# Reading a Minibinder Interface, One Mutation at a Time

The target is a DUF86 domain-containing protein from a Chloroflexota bacterium; the sequence shown may be one domain of it.

Target sequence: MTRKRVYTDYLQDIAHYAEKAEQFVAGLDFEHFAANEEKTLAVTHALQIIGEAASHLPASLKQRYPDVSWVDIVGMRNLIVHGYYLVDLEVVWKTVQIDLPPLREVVAKMQRDLEQSDTDA

Starting binder, the first reference: SEATEEGLEKARSAHYWLVRSLRERVKEEPEEVEREAREFYRSLGLDPDDPEVRRDLERFFEEAR

Modelled complex:
């Protein structure tokens, strides 16, 4: 029961901030994104939260959804937190455009599966 | 040590993003990139001159090239 609650919160954070990051870049090309510090900071922060939330999911849960590279998502947060001077905005941009949409689909499936497969209640 | 292993796991998890972020710079300014990568490892609590840590950092540079 408490484990299910904790996972639900982390999945909600991933879904919410992935959607926000996509909204922040919507309608922009890279040059306009990179020139807007408010948006680059907001997107980088969203990616940090996504990676942090993913790091709290148990390995047994993540192994059931192998189409997502969970190691890379967690590693993204580690780079942002510990090596922010190394972060390339073009990589950030491409992560949002290419990697977040499929992550959102898998997370939505995880949320549905958790709600339907309640063996702890 | 356990702290070194934990730091190396974090560094390895970031390896994909580091390679993508630094690929072109490694060819143009390899000394500065190495300095920055060593600082990233230090921020994780790693000593880049420790042989185990240095091997991991060298694998990063091999992949980034």
């Amino acid at each position: 029961m408490t484990r299910k609650r904790v996972y639900t919160d982390y999945l909600q954070d991933i879904a919410h901030y992935a959607e926000k990051a996509e909204q922040f870049v919507a309608g922009l090309d890279f040059e306009h994104f990179a020139a807007n510090e408010e948006k680059t900071l907001a997107v980088t922060h969203a990616l940090q939260i996504i990676g942090e939330a993913a790091s709290h999911l148990p390995a047994s849960l993540k192994q059931r959804y192998p189409d997502v590279s969970w190691v890379d998502i967690v590693g993204m947060r580690n780079l942002i937190v510990h090596g922010y001077y190394l972060v390339d905005l073009e990589v950030v941009w491409k992560t949002v455009q290419i990697d977040l949409p499929p992550l959102r689909e898998v997370v939505a499936k995880m949320q549905r599966d958790l709600e339907q497969s309640d063996t702890d209640a | 040590s356990e702290a070194t292993e934990e730091g190396l796991e974090k560094a390895r998890s970031a390896h994909y993003w580091l390679v993508r972020s630094l690929r072109e710079r490694v060819k143009e300014e390899p000394e500065e990139v190495e300095r920055e990568a060593r600082e990233f490892y230090r921020s994780l609590g790693l000593d880049p001159d420790d042989p185990e840590v240095r091997r991991d950092l060298e694998r990063f540079f091999e992949e980034a090239r």

The structures and binding effects here are all computed, not measured, and only experiments could confirm them.

## Ser43His/Leu44Glu

What happens when two neighbors on the binder's helix 2 both change? In the reference, the side chain of Ser43 hydrogen-bonds to the backbone of the target's His82, and Leu44 rests against the same histidine. The candidate puts histidine at 43 and glutamate at 44.

Result: predicted binding is weaker, and the reference stays. The model gives no reliable placement for the new side chains. One likely factor is that glutamate brings a charge to a spot where a greasy side chain sat, though the pair cannot be separated.

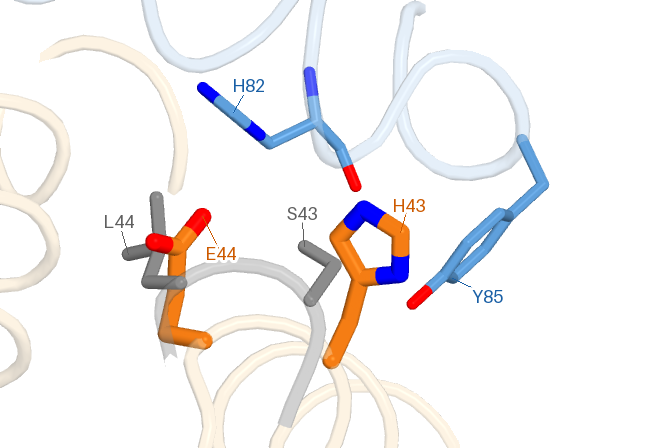
Close-up of Ser43His/Leu44Glu near the target's His82 and Tyr85, with the old side chains gray, the new ones orange and the target's residues blue. Throughout, dashed lines are the polar contacts of just the one model drawn; the text counts only contacts that most of the models share.

## Glu36Leu

Does a charged residue earn its place beside a greasy one? Glu36, on the binder's helix 2, lies against the target's Leu86. This candidate replaces it with leucine.

Result: the candidate scores about level with the reference, which is kept. Leu36 still meets Leu86 and adds contact with the target's Tyr85. Leucine suits these neighbors, but giving up a charge may offset the gain.

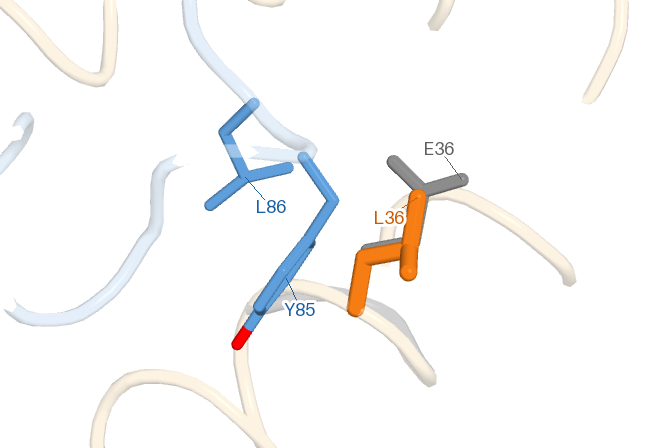
Close-up of Glu36Leu with the target's Tyr85 and Leu86.

## Ser13Thr

How much does one extra methyl group matter? On the binder's helix 1, Ser13 hydrogen-bonds to the target's Asn78. Threonine keeps the hydroxyl but is slightly larger.

Result: computed binding goes down, and serine stays. The new side chain has no dependable modeled position, so its contacts cannot be read. Since the hydroxyl is still there, the added bulk is the likelier problem.

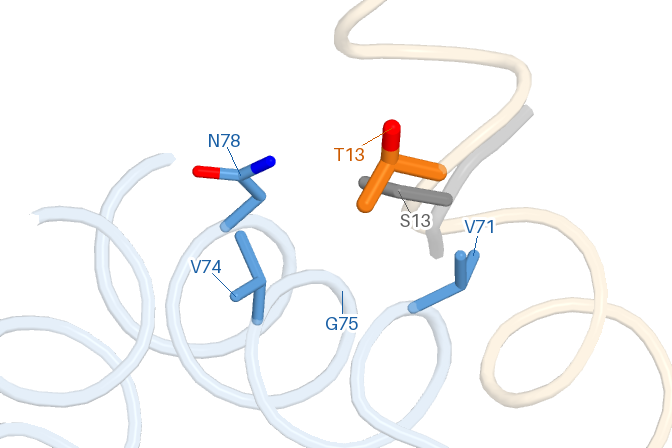
Close-up of Ser13Thr with the target's Val71, Val74, Gly75 and Asn78.

## Tyr16Asn/Glu39Arg

Can two polar mutations on different helices improve the fit? Tyr16, on helix 1, lies against the target's Asp72. Glu39, on helix 2, has no steady contact with the target. They become asparagine and arginine.

Result: the candidate scores above the reference and replaces it, so both mutations carry forward. Asn16 hydrogen-bonds to Asp72, while Arg39 hydrogen-bonds to the target's Tyr84 and lies against Tyr85. The binder's Trp17 gains Leu79 but gives up its contacts with Asp72. The new polar contacts plausibly help, but the two mutations share the credit.

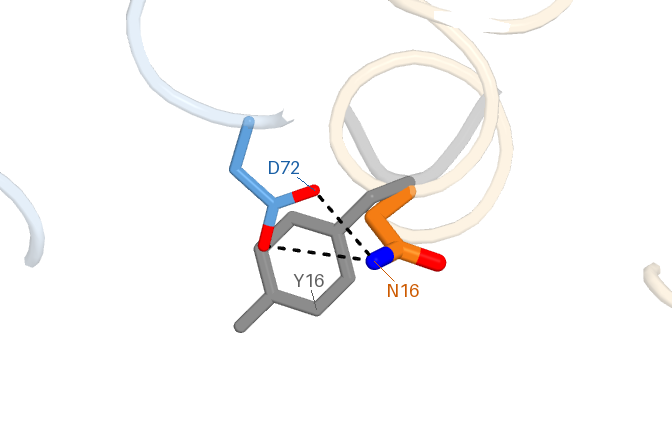
Close-up of Tyr16Asn with the target's Asp72.

## Lys10Gln/Ser13Tyr

What if the stretch of helix 1 facing the target's Asn78 is rebuilt? Lys10 lies against Asn78, and Ser13 hydrogen-bonds to it. The candidate has glutamine at 10 and tyrosine at 13.

Result: predicted binding is weaker, and the reference holds. Neither new residue gets a trustworthy position. Tyrosine is far larger than serine, so crowding at 13 is a fair inference, though losing the lysine's charge may also count.

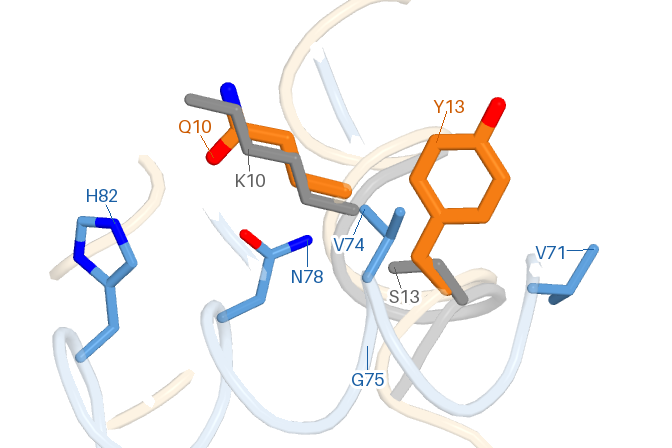
Close-up of Lys10Gln/Ser13Tyr with the target's Val71, Val74, Gly75, Asn78 and His82.

## Phe40Leu/Leu44Ile

Is any greasy side chain as good as another? Phe40, on helix 2, touches the target's Leu79, His82, Gly83 and Leu86, and its backbone hydrogen-bonds to Tyr85. Leu44 rests on His82. Here they become leucine and isoleucine.

Result: computed binding drops sharply, so neither mutation is kept. The model cannot settle the new interface. Both replacements are hydrophobic, so greasiness alone is not enough; the loss of the large aromatic ring at 40 is a likely contributor.

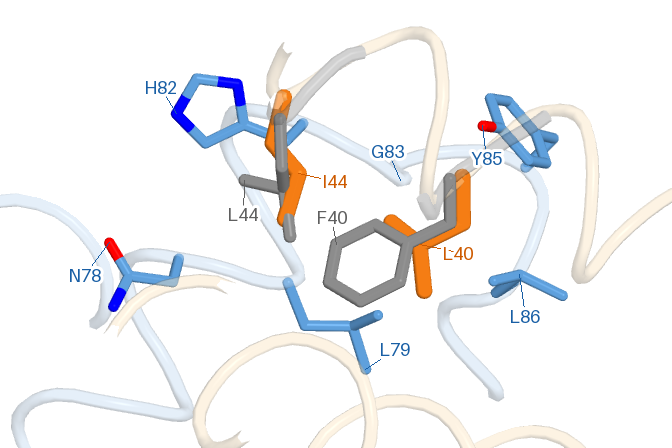
Close-up of Phe40Leu/Leu44Ile, laid onto the earlier design's pose, with the target's Asn78, Leu79, His82, Gly83, Tyr85 and Leu86.

## Trp17Val

Does the biggest side chain make the best contact? Trp17, on helix 1, reaches the target's Met76, Leu79, Val91, Val92 and Thr95. Valine is much smaller.

Result: predicted binding is stronger, and Val17 joins the reference. It keeps only Met76 and Leu79. The binder's Arg20 also loses its salt bridge with the target's Asp99, and Lys10 comes near Arg77, a like charge. These contacts do not explain the gain; perhaps the bulky tryptophan fits at a cost that contacts alone don't show.

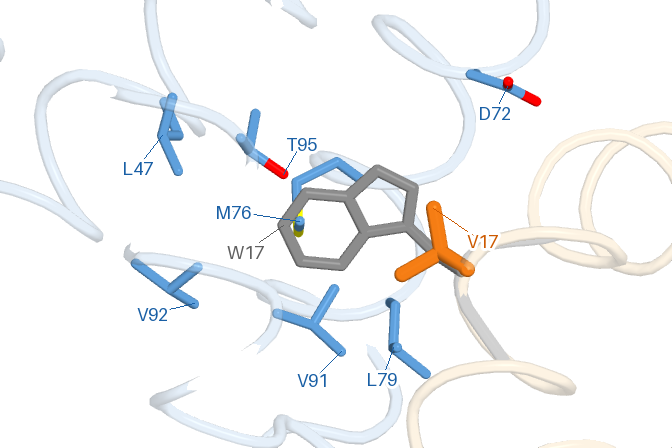
Close-up of Trp17Val with the target's Leu47, Asp72, Met76, Leu79, Val91, Val92 and Thr95.

## Glu36Tyr/Phe40Arg

Suppose the aromatic ring moves one helical turn back and a charge takes its place. Does the interface tolerate that? Glu36 now touches the target's Tyr85 and Leu86; Phe40 keeps its broad contacts from Leu79 to Leu86. The candidate carries tyrosine at 36 and arginine at 40.

Result: it scores far below the reference, which stands. No credible arrangement of the new residues emerges. Arginine probably puts a charge among greasy neighbors, but Tyr36 may share the blame.

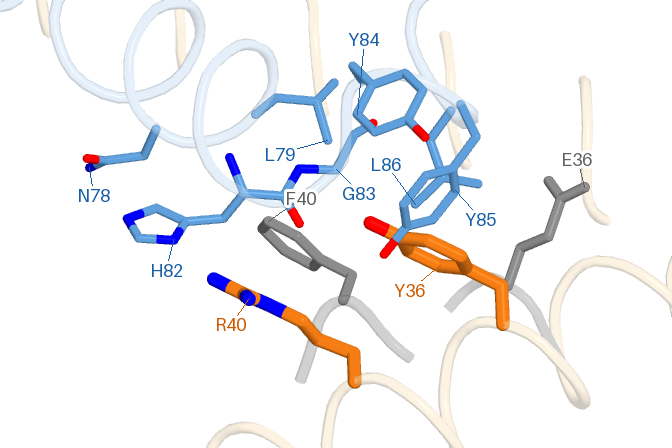
Close-up of Glu36Tyr/Phe40Arg, laid onto the earlier design's pose, with the target's Asn78, Leu79, His82, Gly83, Tyr84, Tyr85 and Leu86.

## Leu18Tyr/Arg25Ile

Can helix 1 take a ring at one position and lose a charge at another? Leu18 nestles against the target's Leu79 and Leu86. Arg25 only grazes Tyr85 and Leu86. They become tyrosine and isoleucine.

Result: predicted binding is much weaker, and both original residues remain. The new contacts are uncertain. Tyrosine is bulkier and more polar than leucine, which may suit this greasy spot poorly, but the effect of Arg25Ile is not isolated.

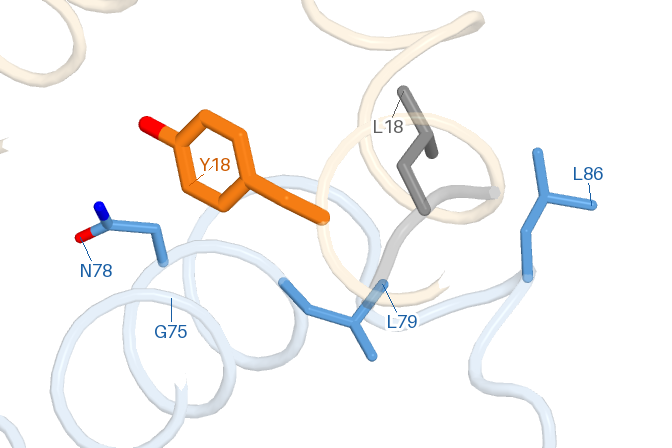
Close-up of Leu18Tyr with the target's Gly75, Asn78, Leu79 and Leu86.

## Arg25Glu/Glu36Asp

What if one charge flips and another sits on a shorter side chain? Arg25 makes slight contact with the target's Tyr85 and Leu86, and Glu36 touches the same two residues more firmly. The candidate has glutamate at 25 and aspartate at 36.

Result: computed binding falls a long way, and the reference is unchanged. The modeled pose is too unsure to interpret. Aspartate's shorter reach may cost contact, yet the charge reversal at 25 could matter as much.

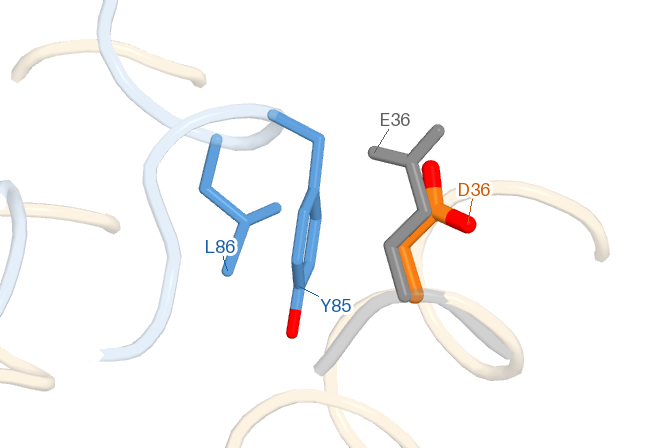
Close-up of Glu36Asp, laid onto the earlier design's pose, with the target's Tyr85 and Leu86.

## Glu36Leu/Ala37Val

Does leucine at 36 deserve another look, now with a larger neighbor? Glu36 still lies against the target's Tyr85 and Leu86, while Ala37 scarcely meets Leu86. They become leucine and valine.

Result: the candidate scores above the reference and takes its place with both mutations. The listed contacts hardly change: Leu36 meets the same two residues, and Val37 still has only a light touch on Leu86. More hydrophobic surface is a reasonable explanation. Glu36Leu alone was neutral in an earlier background, so the gain belongs to the pair.

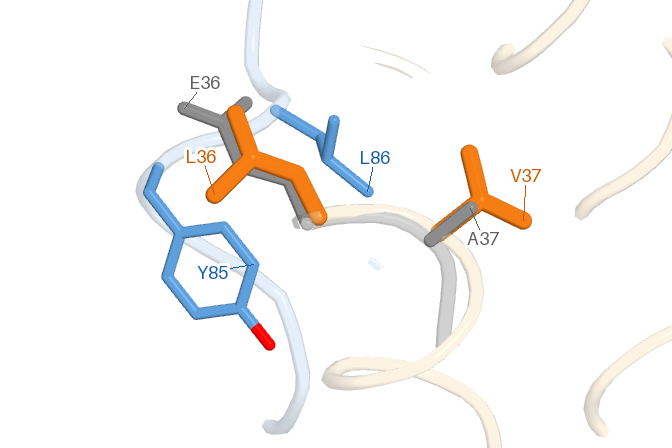
Close-up of Glu36Leu/Ala37Val with the target's Tyr85 and Leu86.

## Ser21Arg

Could a long, positive side chain find a partner here? Ser21, on helix 1, only skims the target's Leu79, Leu86, Asp88 and Val91. The candidate replaces it with arginine.

Result: predicted binding is far weaker, and serine stays. Arg21 does hydrogen-bond to the backbone of Leu86 and lies against Asp88. Meanwhile Asn16 loses its hydrogen bond to Asp72, Val17 loses Met76, and Leu18 loses Leu86. The large side chain probably disturbs its neighbors' fit.

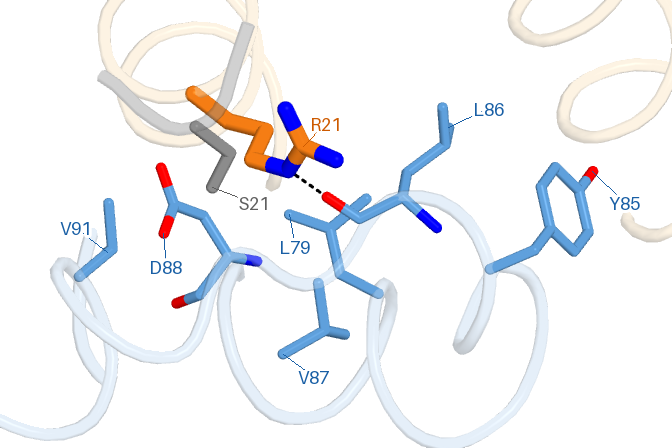
Close-up of Ser21Arg with the target's Leu79, Tyr85, Leu86, Val87, Asp88 and Val91.

## Phe40Tyr/Leu44Phe

If the ring at 40 is kept, is a hydroxyl on it harmless? Phe40 touches the target's Leu79, His82, Gly83 and Leu86; Leu44 rests on His82. They become tyrosine and phenylalanine.

Result: the candidate lands far below the reference, so neither change is adopted. Its contacts cannot be assigned with confidence. Tyrosine's polar hydroxyl may sit badly among greasy neighbors, though the bulkier Phe44 is an equal suspect.

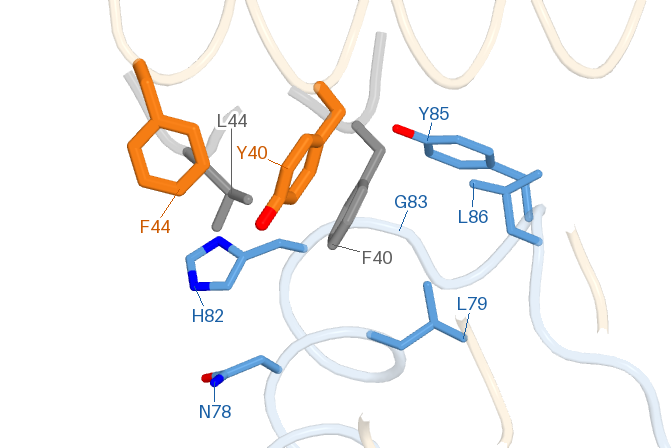
Close-up of Phe40Tyr/Leu44Phe, laid onto the earlier design's pose, with the target's Asn78, Leu79, His82, Gly83, Tyr85 and Leu86.

## Leu44Asn

What does a polar side chain of similar size do at 44? Leu44 sits against the target's His82, and asparagine takes its place.

Result: computed binding goes down steeply, and leucine is retained. Asn44 still touches His82, and Ser43 now lies against it too, while Lys10 loses Asn78. The contacts do not account for so large a drop; losing a hydrophobic side chain is the simplest inference.

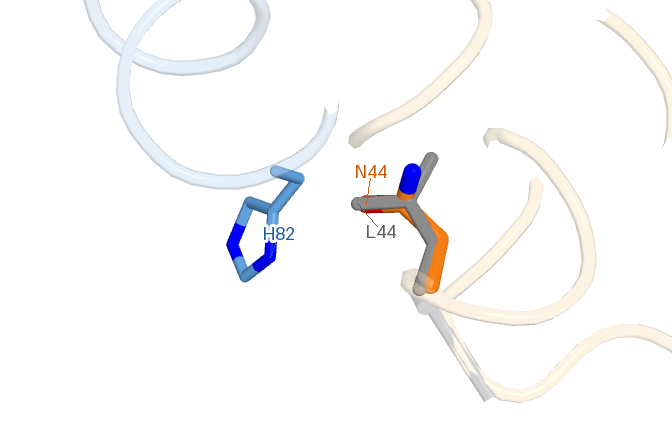
Close-up of Leu44Asn with the target's His82.

## Val17Trp/Ser43Ala

Would tryptophan do better at 17 in the present background? Val17 touches the target's Met76 and Leu79, and the side chain of Ser43 hydrogen-bonds to the backbone of His82. The candidate has tryptophan and alanine.

Result: predicted binding is weaker, so Val17 and Ser43 stay. Trp17 reaches Leu47, Met76, Leu79, Val91, Val92 and Thr95, and Arg20 regains its salt bridge with Asp99. Ala43 merely rests on His82. Its lost hydrogen bond may contribute, but the shares are unknown.

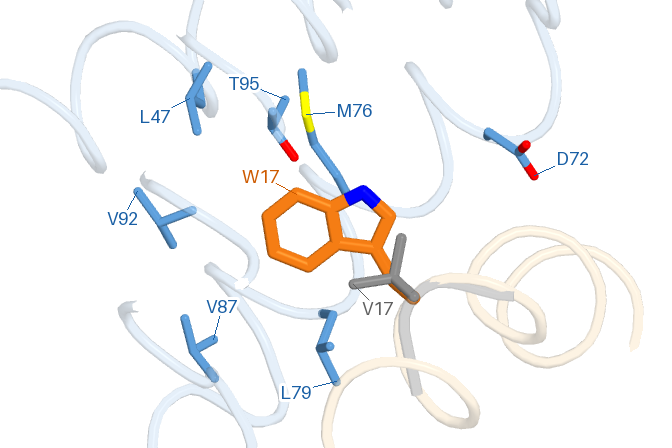
Close-up of Val17Trp with the target's Leu47, Asp72, Met76, Leu79, Val87, Val92 and Thr95.

## Val17Gly

If valine can stand in for tryptophan, can the side chain go altogether? Val17 touches the target's Met76 and Leu79; glycine has nothing to offer them.

Result: the candidate scores far below the reference, which keeps valine. The model loses a dependable pose. The missing hydrophobic side chain is the likely reason.

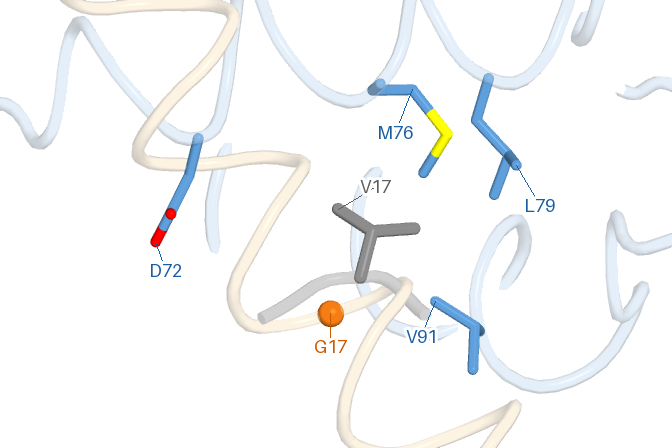
Close-up of Val17Gly, laid onto the earlier design's pose, with the target's Asp72, Met76, Leu79 and Val91.

## Ala14Ser/Arg20Leu

Can helix 1 gain a hydroxyl and give up a charge? Ala14 lies against the target's Gly75, while Arg20 lightly brushes Asp88 and Val91. They become serine and leucine.

Result: computed binding goes down, and the reference is kept. Ser14 even adds a hydrogen bond to the backbone of Gly75, and Leu20 keeps the same light contacts. These contacts do not explain the loss; removing a positive charge near Asp88 is one possibility.

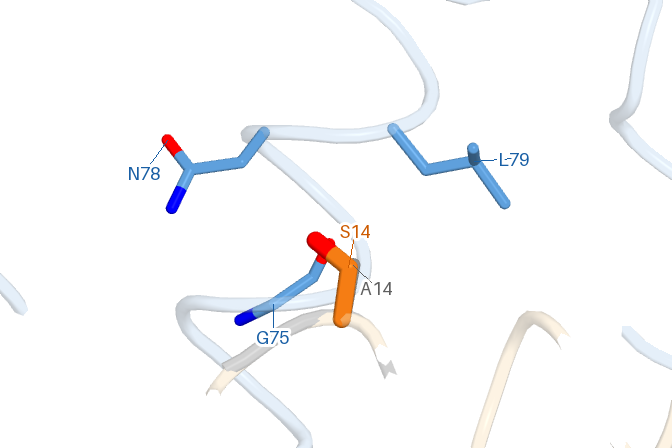
Close-up of Ala14Ser with the target's Gly75, Asn78 and Leu79.

## Ser21Val

What does a modest, uncharged side chain do at 21? Ser21 skims the target's Leu79, Leu86, Asp88 and Val91, and valine replaces it.

Result: predicted binding is much weaker, and serine remains. Val21 presses on Asp88 and Val91, and Ser43 now rests on His82, but Val17 loses Leu79 and Leu18 loses Leu86. As with arginine here, added bulk probably costs more than its own contacts return.

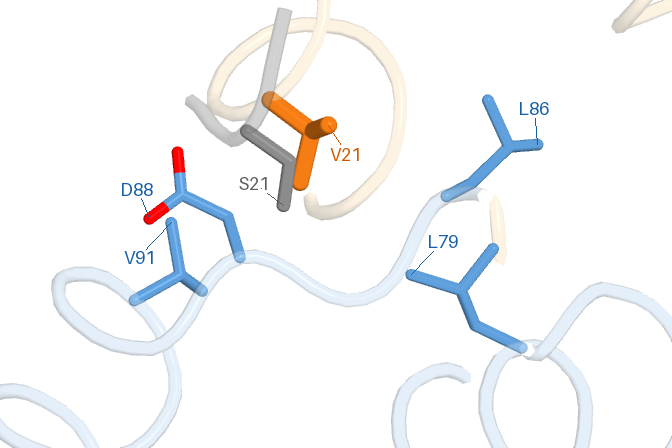
Close-up of Ser21Val with the target's Leu79, Leu86, Asp88 and Val91.

## The Final Design

The overall best design carries Tyr16Asn/Glu39Arg, Trp17Val and Glu36Leu/Ala37Val, and its predicted binding is far stronger than the starting binder's.

Final binder: SEATEEGLEKARSAHNVLVRSLRERVKEEPEEVERLVRRFYRSLGLDPDDPEVRRDLERFFEEAR

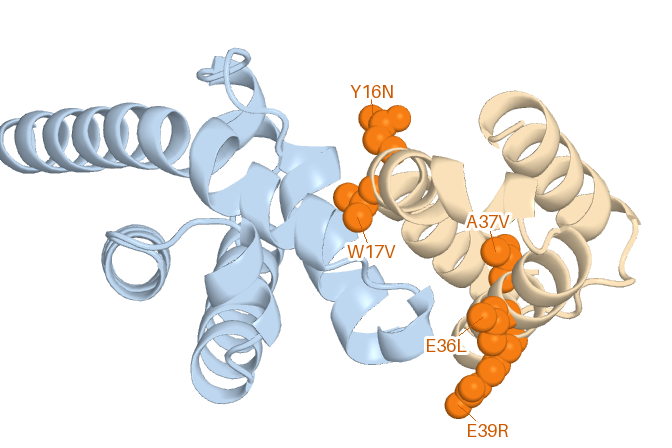
The whole final complex, with the target pale blue, the binder pale orange and the side chains that differ from the start as orange spheres.

## What This Target Wants from a Binder

The predictions favor a greasy core on both binder helices, set against the target's Met76, Leu79, His82, Tyr85 and Leu86. Position 17 needs a mid-sized hydrophobic side chain: valine scores above tryptophan, and glycine far below valine. Position 44 favors leucine, since asparagine alone is costly. Phenylalanine at 40 and leucine at 18 also look important, though their replacements were tried only in pairs.

Small residues matter too. Serine at 21 should stay small, as arginine and valine each hurt on their own. Serine at 13 pairs with Asn78, and even threonine weakens the prediction. Serine at 43 appears useful for its hydrogen bond to the backbone of His82, with less certainty.

At the edges, asparagine at 16 facing Asp72 and arginine at 39 near Tyr85 are favored together, as are leucine at 36 and valine at 37. Keeping the arginines at 20 and 25 is the cautious choice, because changes there fared poorly only alongside others. Above all, avoid bulk at the tight serines and polar or charged groups in the greasy core, and don't assume that more contacts mean stronger predicted binding.